# Sequence changes in a minibinder for a mouse pyrin domain

A methionine sits on a helix of the pyrin domain of mouse Pyrin and HIN domain-containing protein 1, with charged residues nearby. This is the target site, and a 90-residue minibinder lays its second and third helices across it. All structures here are generated by a model, and all effects on binding are predicted from those interfaces rather than measured.

Target sequence: MVNEYKRIVLLTGLMGINDHDFRMVKSLLSKELKLNRMQDQYDRVKIADLMEDKFPKDAGVDQLIKLYKQIPGLGDIANKLKNEKAK

Starting binder: SLYSKRDFEVLKKEARRELKEGVEEVKREAEKAGANEESDQKLRDLDEAIEYKLKRIGKLSPEKYVKEVKKNKEFIKLFAKKIVDLLLEQ

Mutations are always in the binder. Each mutant is built on and compared with the reference, the best design so far.

1. Lys42 in helix 2 rests on target Ser27, and Leu86 in helix 3 on target Lys31. How do Lys42→Leu and Leu86→Thr affect the favourability of binding? It is predicted to fall sharply. Leu42 meets target Ser27 and Met38, Thr86 has no lasting partner, and binder Lys53 loses its salt bridge to target Asp21. Neither mutation can be blamed alone.

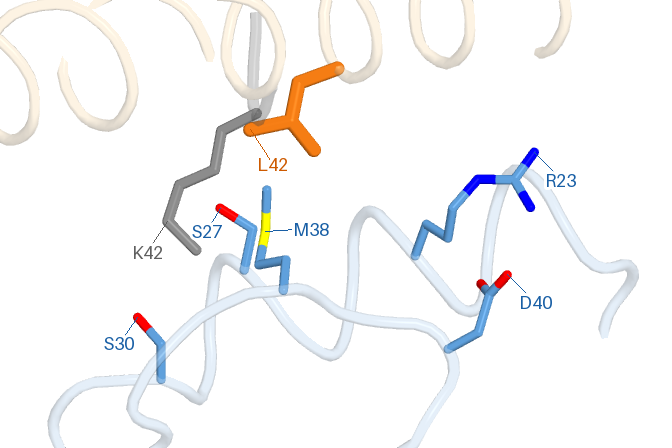
Lys42→Leu, with the old side chain gray, the new one orange, and target residues including Ser27 and Met38 blue. Dashes in these pictures mark polar contacts in a single prediction; the text follows the consensus of the predictions, so the two can differ.

2. Ala49 in helix 2 touches target Met24, while Lys82 in helix 3 contacts target Leu28 and pairs with Glu32. Would Ala49→Phe with Lys82→Asn improve the binder? Yes, predicted binding improves, and this mutant becomes the reference. Phe49 spans target Met24, Ile71 and Pro72, whereas Asn82 holds no steady contact. The ring plausibly fills a hydrophobic gap, though the two mutations are not separated here.

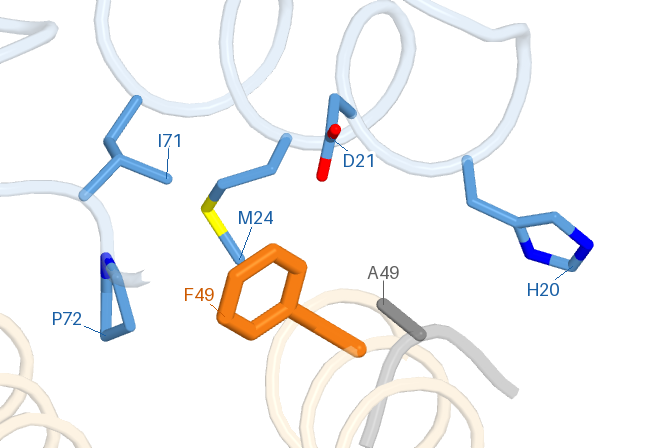
Ala49→Phe beside target Met24, Ile71 and Pro72.

3. Lys42 now hydrogen-bonds to target Ser27 and Ser30, Phe49 covers the Met24 patch, and Tyr52 in helix 2 engages target Asn18 and His20. How would binding shift with Lys42→Leu, Phe49→Arg and Tyr52→His? It would likely weaken greatly. The binder moves, Leu42 lies against target Arg23, Met24, Ser27 and Met38, and His52 disengages. Arg49 pairs with target Asp21 in place of binder Lys53, perhaps giving up hydrophobic packing merely to exchange salt bridges.

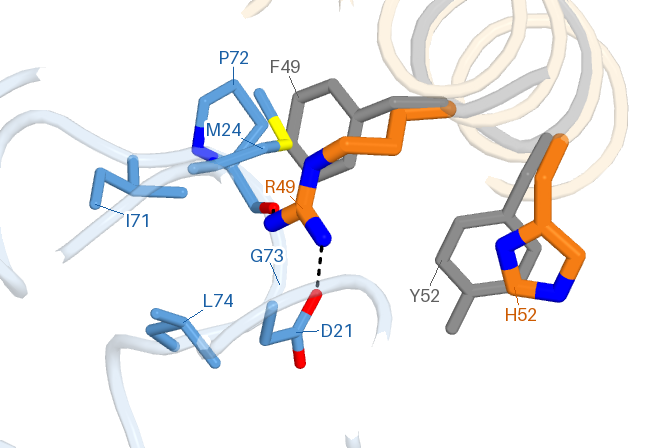
Phe49→Arg and Tyr52→His near target Asp21, Met24 and Pro72, with the old binder laid onto the new pose.

4. Phe79 in helix 3 lies against target Met24 and Leu28. What does Phe79→Val do to the favourability of binding? It is computed to stay about the same. Valine only grazes Leu28, while binder Asp45 gains a salt bridge to target Arg23. A large ring seems dispensable here.

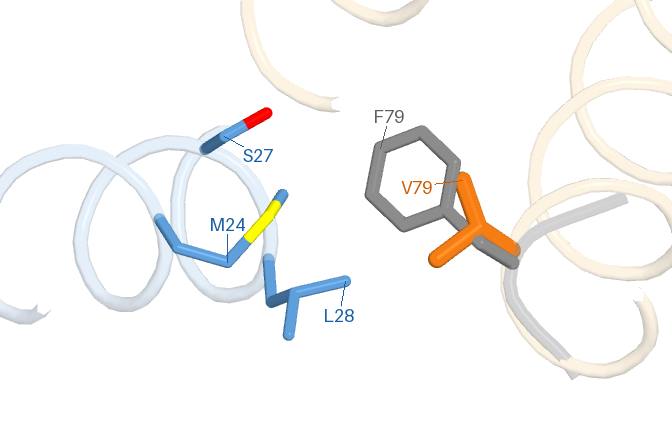
Phe79→Val beside target Met24, Ser27 and Leu28.

5. Lys42 bonds to the two target serines, Lys53 in helix 2 links target Asp21 and the Pro72 backbone, and Val69 in helix 3 has no steady target contact. Would Lys42→Thr, Lys53→Tyr and Val69→Tyr make a better binder? No, the prediction is a large setback. The binder cannot be placed reliably, so its contacts are unknown. Loss of the Lys53 links is one possible cause.

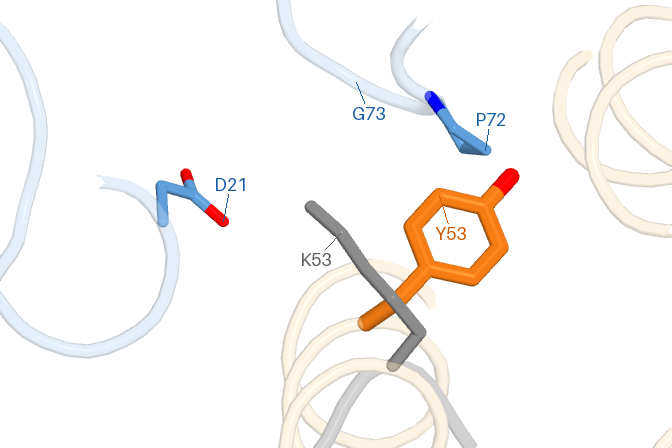
Lys53→Tyr with target Asp21, Pro72 and Gly73.

6. Glu89, at the end of helix 3, forms a salt bridge with target Lys31. How would binding respond to Glu89→Asp? It would probably not shift. Aspartate keeps the bridge, suggesting that the flexible lysine accommodates either length of acid.

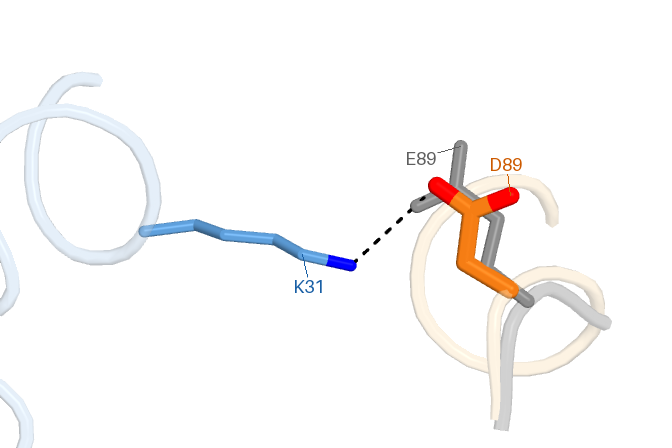
Glu89→Asp beside target Lys31.

7. Asn72 in helix 3 touches target Pro72, while Asp47 in helix 2 and Lys81 in helix 3 lack target partners. How does the favourability of binding change with Asp47→Glu, Asn72→Leu and Lys81→Arg? It is predicted to go down. Leu72 still touches Pro72, and the other two remain unengaged, so the contacts offer no clear explanation.

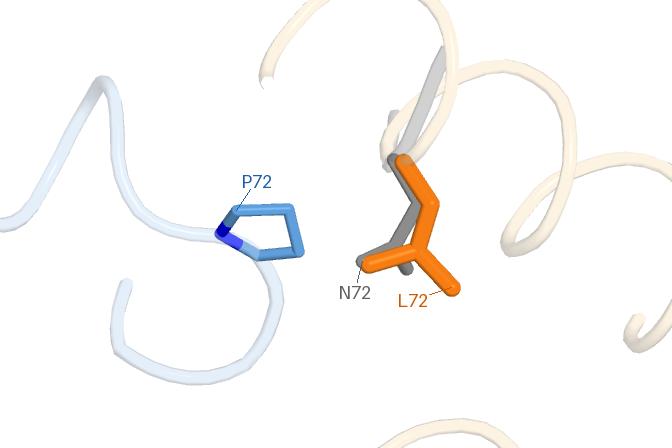
Asn72→Leu beside target Pro72.

8. Tyr52 hydrogen-bonds to target Asn18 and leans on His20, Glu68 in helix 3 skims target Pro72 and Gly73, and Glu89 pairs with target Lys31. Would Tyr52→Thr, Glu68→Ser and Glu89→Asp improve on the reference? No, they are a predicted setback. Thr52 keeps His20 but loses Asn18, Ser68 is unengaged, and Asp89 keeps its bridge. Since Glu89→Asp is neutral alone, the shorter reach at position 52 is a plausible cause.

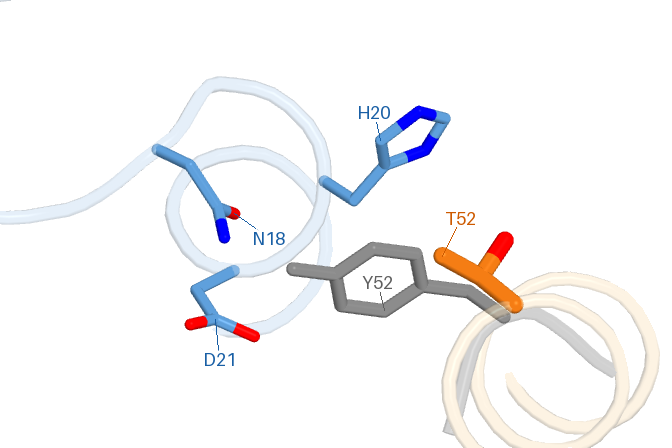
Tyr52→Thr with target Asn18, His20 and Asp21.

9. Phe49 covers target Met24, Ile71 and Pro72. How would binding shift with Phe49→Leu alone? It is expected to weaken. Leucine contacts target His20, Asp21 and Met24 but misses Ile71 and Pro72. Being hydrophobic is apparently not enough: the larger ring probably helps by reaching from the target's helix to its loop.

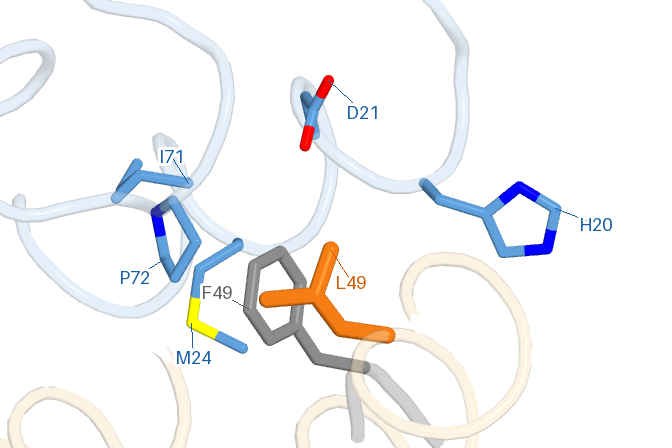
Phe49→Leu among target His20, Asp21, Met24, Ile71 and Pro72.

10. Lys42 bonds to target Ser27 and Ser30, Phe49 spans the Met24 patch, and Glu68 brushes the target's Pro72 loop. How do Lys42→His, Phe49→Leu and Glu68→Val affect the favourability of binding? It drops in the model. His42 bonds to Ser27 and touches target Gln39, Val68 is unengaged, and Leu49 again misses the loop. The leucine may be enough to explain the decline.

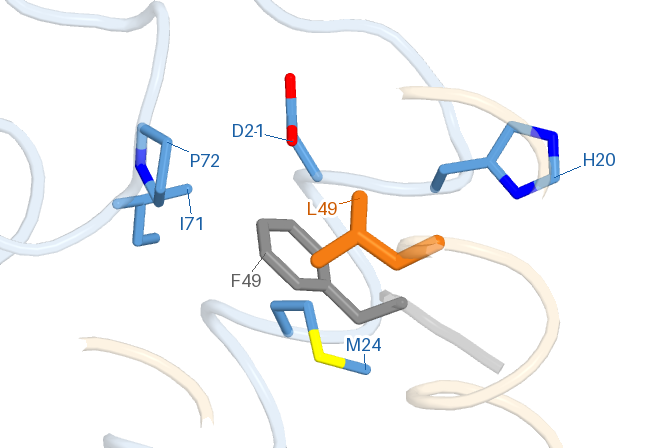
Phe49→Leu in the triple mutant, with target Met24, Ile71 and Pro72.

11. Leu86 only grazes target Lys31 in the reference. Would Leu86→Asn give a better binder? Yes, it is a predicted improvement and becomes the reference. Asn86 sits against Lys31, and in helix 2, Glu38 gains contact with target Arg37 and Asp45 with target Arg23. An amide may suit this charged edge better than leucine does.

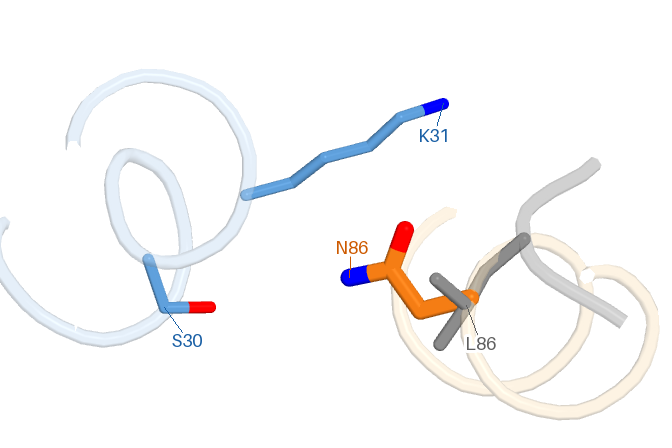
Leu86→Asn beside target Ser30 and Lys31.

12. In helix 2, Asp45 touches target Arg23 and Glu48 brushes target His20. In helix 3, Phe75 nestles among target Met24, Leu28, Ile71 and Pro72. What would Asp45→Gln, Glu48→Ser and Phe75→Ile do to binding? It is predicted to weaken severely. No dependable bound arrangement emerges. Removing the central ring is a likely cause, although that mutation is not isolated.

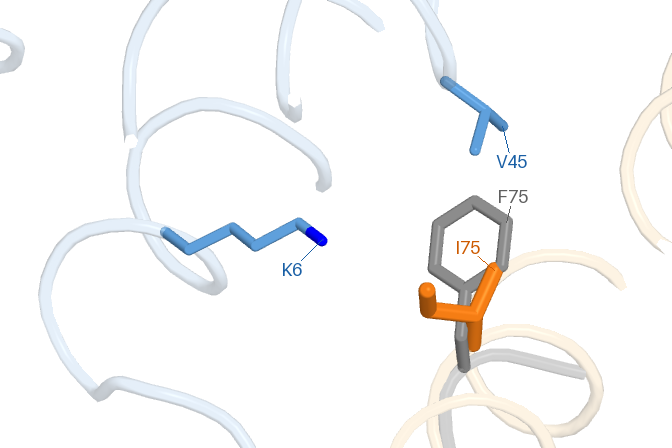
Phe75→Ile with target Lys6 and Val45, the old binder laid onto the new pose.

13. Glu38 touches target Arg37, Lys42 contacts target Ser27 and Ser30, and Lys71 in helix 3 rests on target Pro72. How is the favourability of binding affected by Glu38→Gln, Lys42→Glu and Lys71→Ala? It is computed to go up, and all three enter the reference. Gln38 and Ala71 keep the same partners, Glu42 hydrogen-bonds to Ser27, and binder Asn82 gains a bond to that serine's backbone. Removing lysines may suit a surface bearing several positive charges, but the credit cannot be divided.

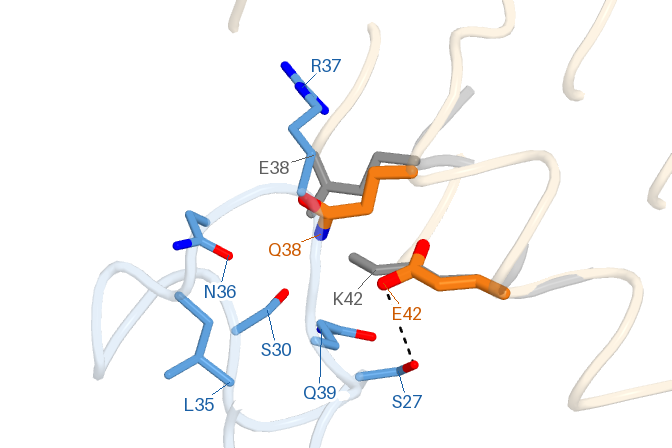
Glu38→Gln and Lys42→Glu near target Ser27, Ser30 and Arg37.

14. Glu68 lightly contacts target Pro72 and Gly73. Would Glu68→Thr improve on the reference? No, it is predicted to be a lateral change, and it is not kept. Thr68 makes no steady contact, suggesting that this position contributes little.

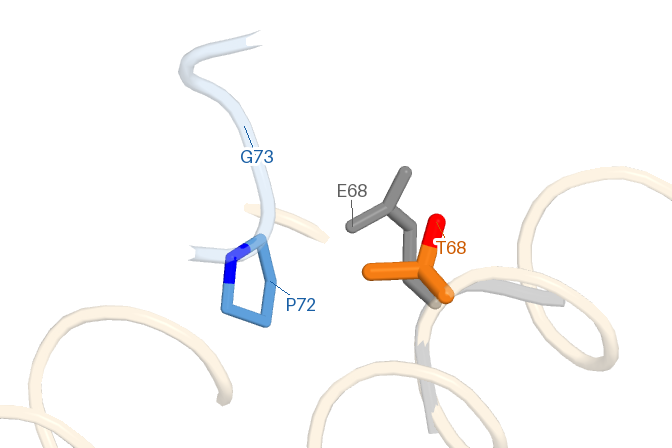
Glu68→Thr beside target Pro72 and Gly73.

15. Asn36, in a binder loop, has no target partner, Asn82 engages target Ser27 and Leu28, and Glu89 pairs with target Lys31. How would binding shift with Asn36→Trp, Asn82→Lys and Glu89→Lys? It would likely weaken. Trp36 is unengaged, Lys82 contacts Leu28 and pairs with target Glu32, and Lys89 loses Lys31. Like-charge repulsion there may outweigh the gains.

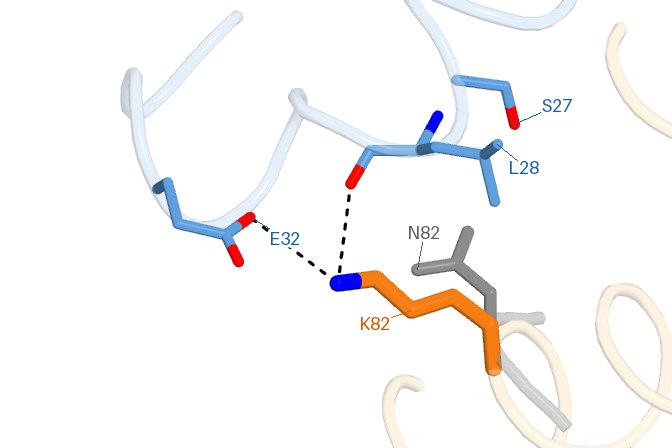
Asn82→Lys with target Ser27, Leu28 and Glu32.

16. Asn36 is unengaged, Asp45 touches target Arg23, and Phe49 now contacts target His20, Asp21, Met24, Ile71 and Pro72. What happens to the favourability of binding with Asn36→Trp, Asp45→Gln and Phe49→Arg? It is predicted to fall steeply. Trp36 finds no partner and Gln45 keeps Arg23. Arg49 again takes Asp21 from binder Lys53 and misses Ile71, while binder Tyr52 loses target Asn18. A charged group probably fits poorly on this largely hydrophobic patch.

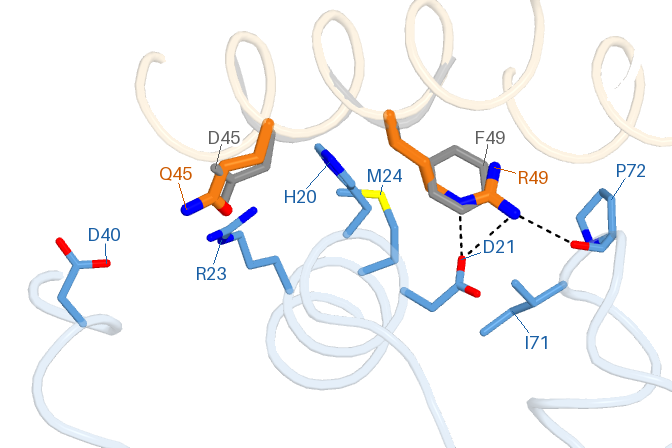
Phe49→Arg and Asp45→Gln near target Asp21, Arg23, Met24 and Pro72.

The best design overall is mutant 13, which is predicted to bind far better than the start and has a confidently modelled interface. It carries Glu38→Gln, Lys42→Glu, Ala49→Phe, Lys71→Ala, Lys82→Asn and Leu86→Asn.

Final binder: SLYSKRDFEVLKKEARRELKEGVEEVKREAEKAGANEQSDQELRDLDEFIEYKLKRIGKLSPEKYVKEVKANKEFIKLFAKNIVDNLLEQ

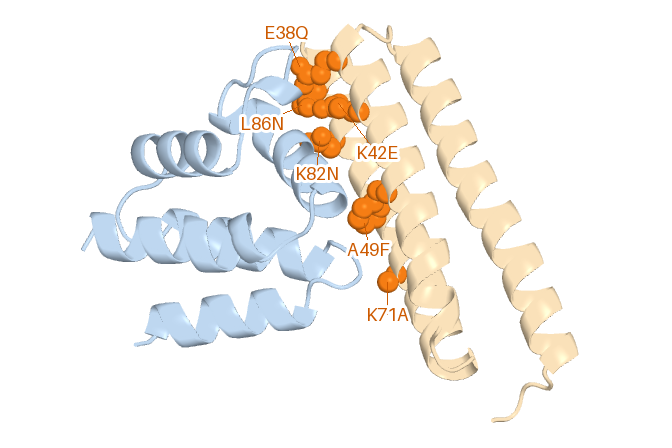
The final complex, with the target pale blue, the binder pale orange, and side chains that differ from the start as orange spheres.

The predictions favour aromatic rings at binder positions 49 and 75, over the hydrophobic patch formed by target Met24, Leu28, Ile71 and Pro72. The evidence is direct for Phe49 and circumstantial for Phe75, while position 79 tolerates the smaller valine.

Around this core, the favoured design keeps polar partners: Tyr52 for target Asn18 and His20, Lys53 for target Asp21 and the Pro72 backbone, and an acid at 89 for target Lys31. Asparagine is preferred to leucine at 86, and Gln38, Glu42 and Ala71 are favoured as a set. The predictions argue against leucine at 49 and, from combined mutants only, against arginine at 49, leucine at 42, a smaller residue at 52 and lysine at 89.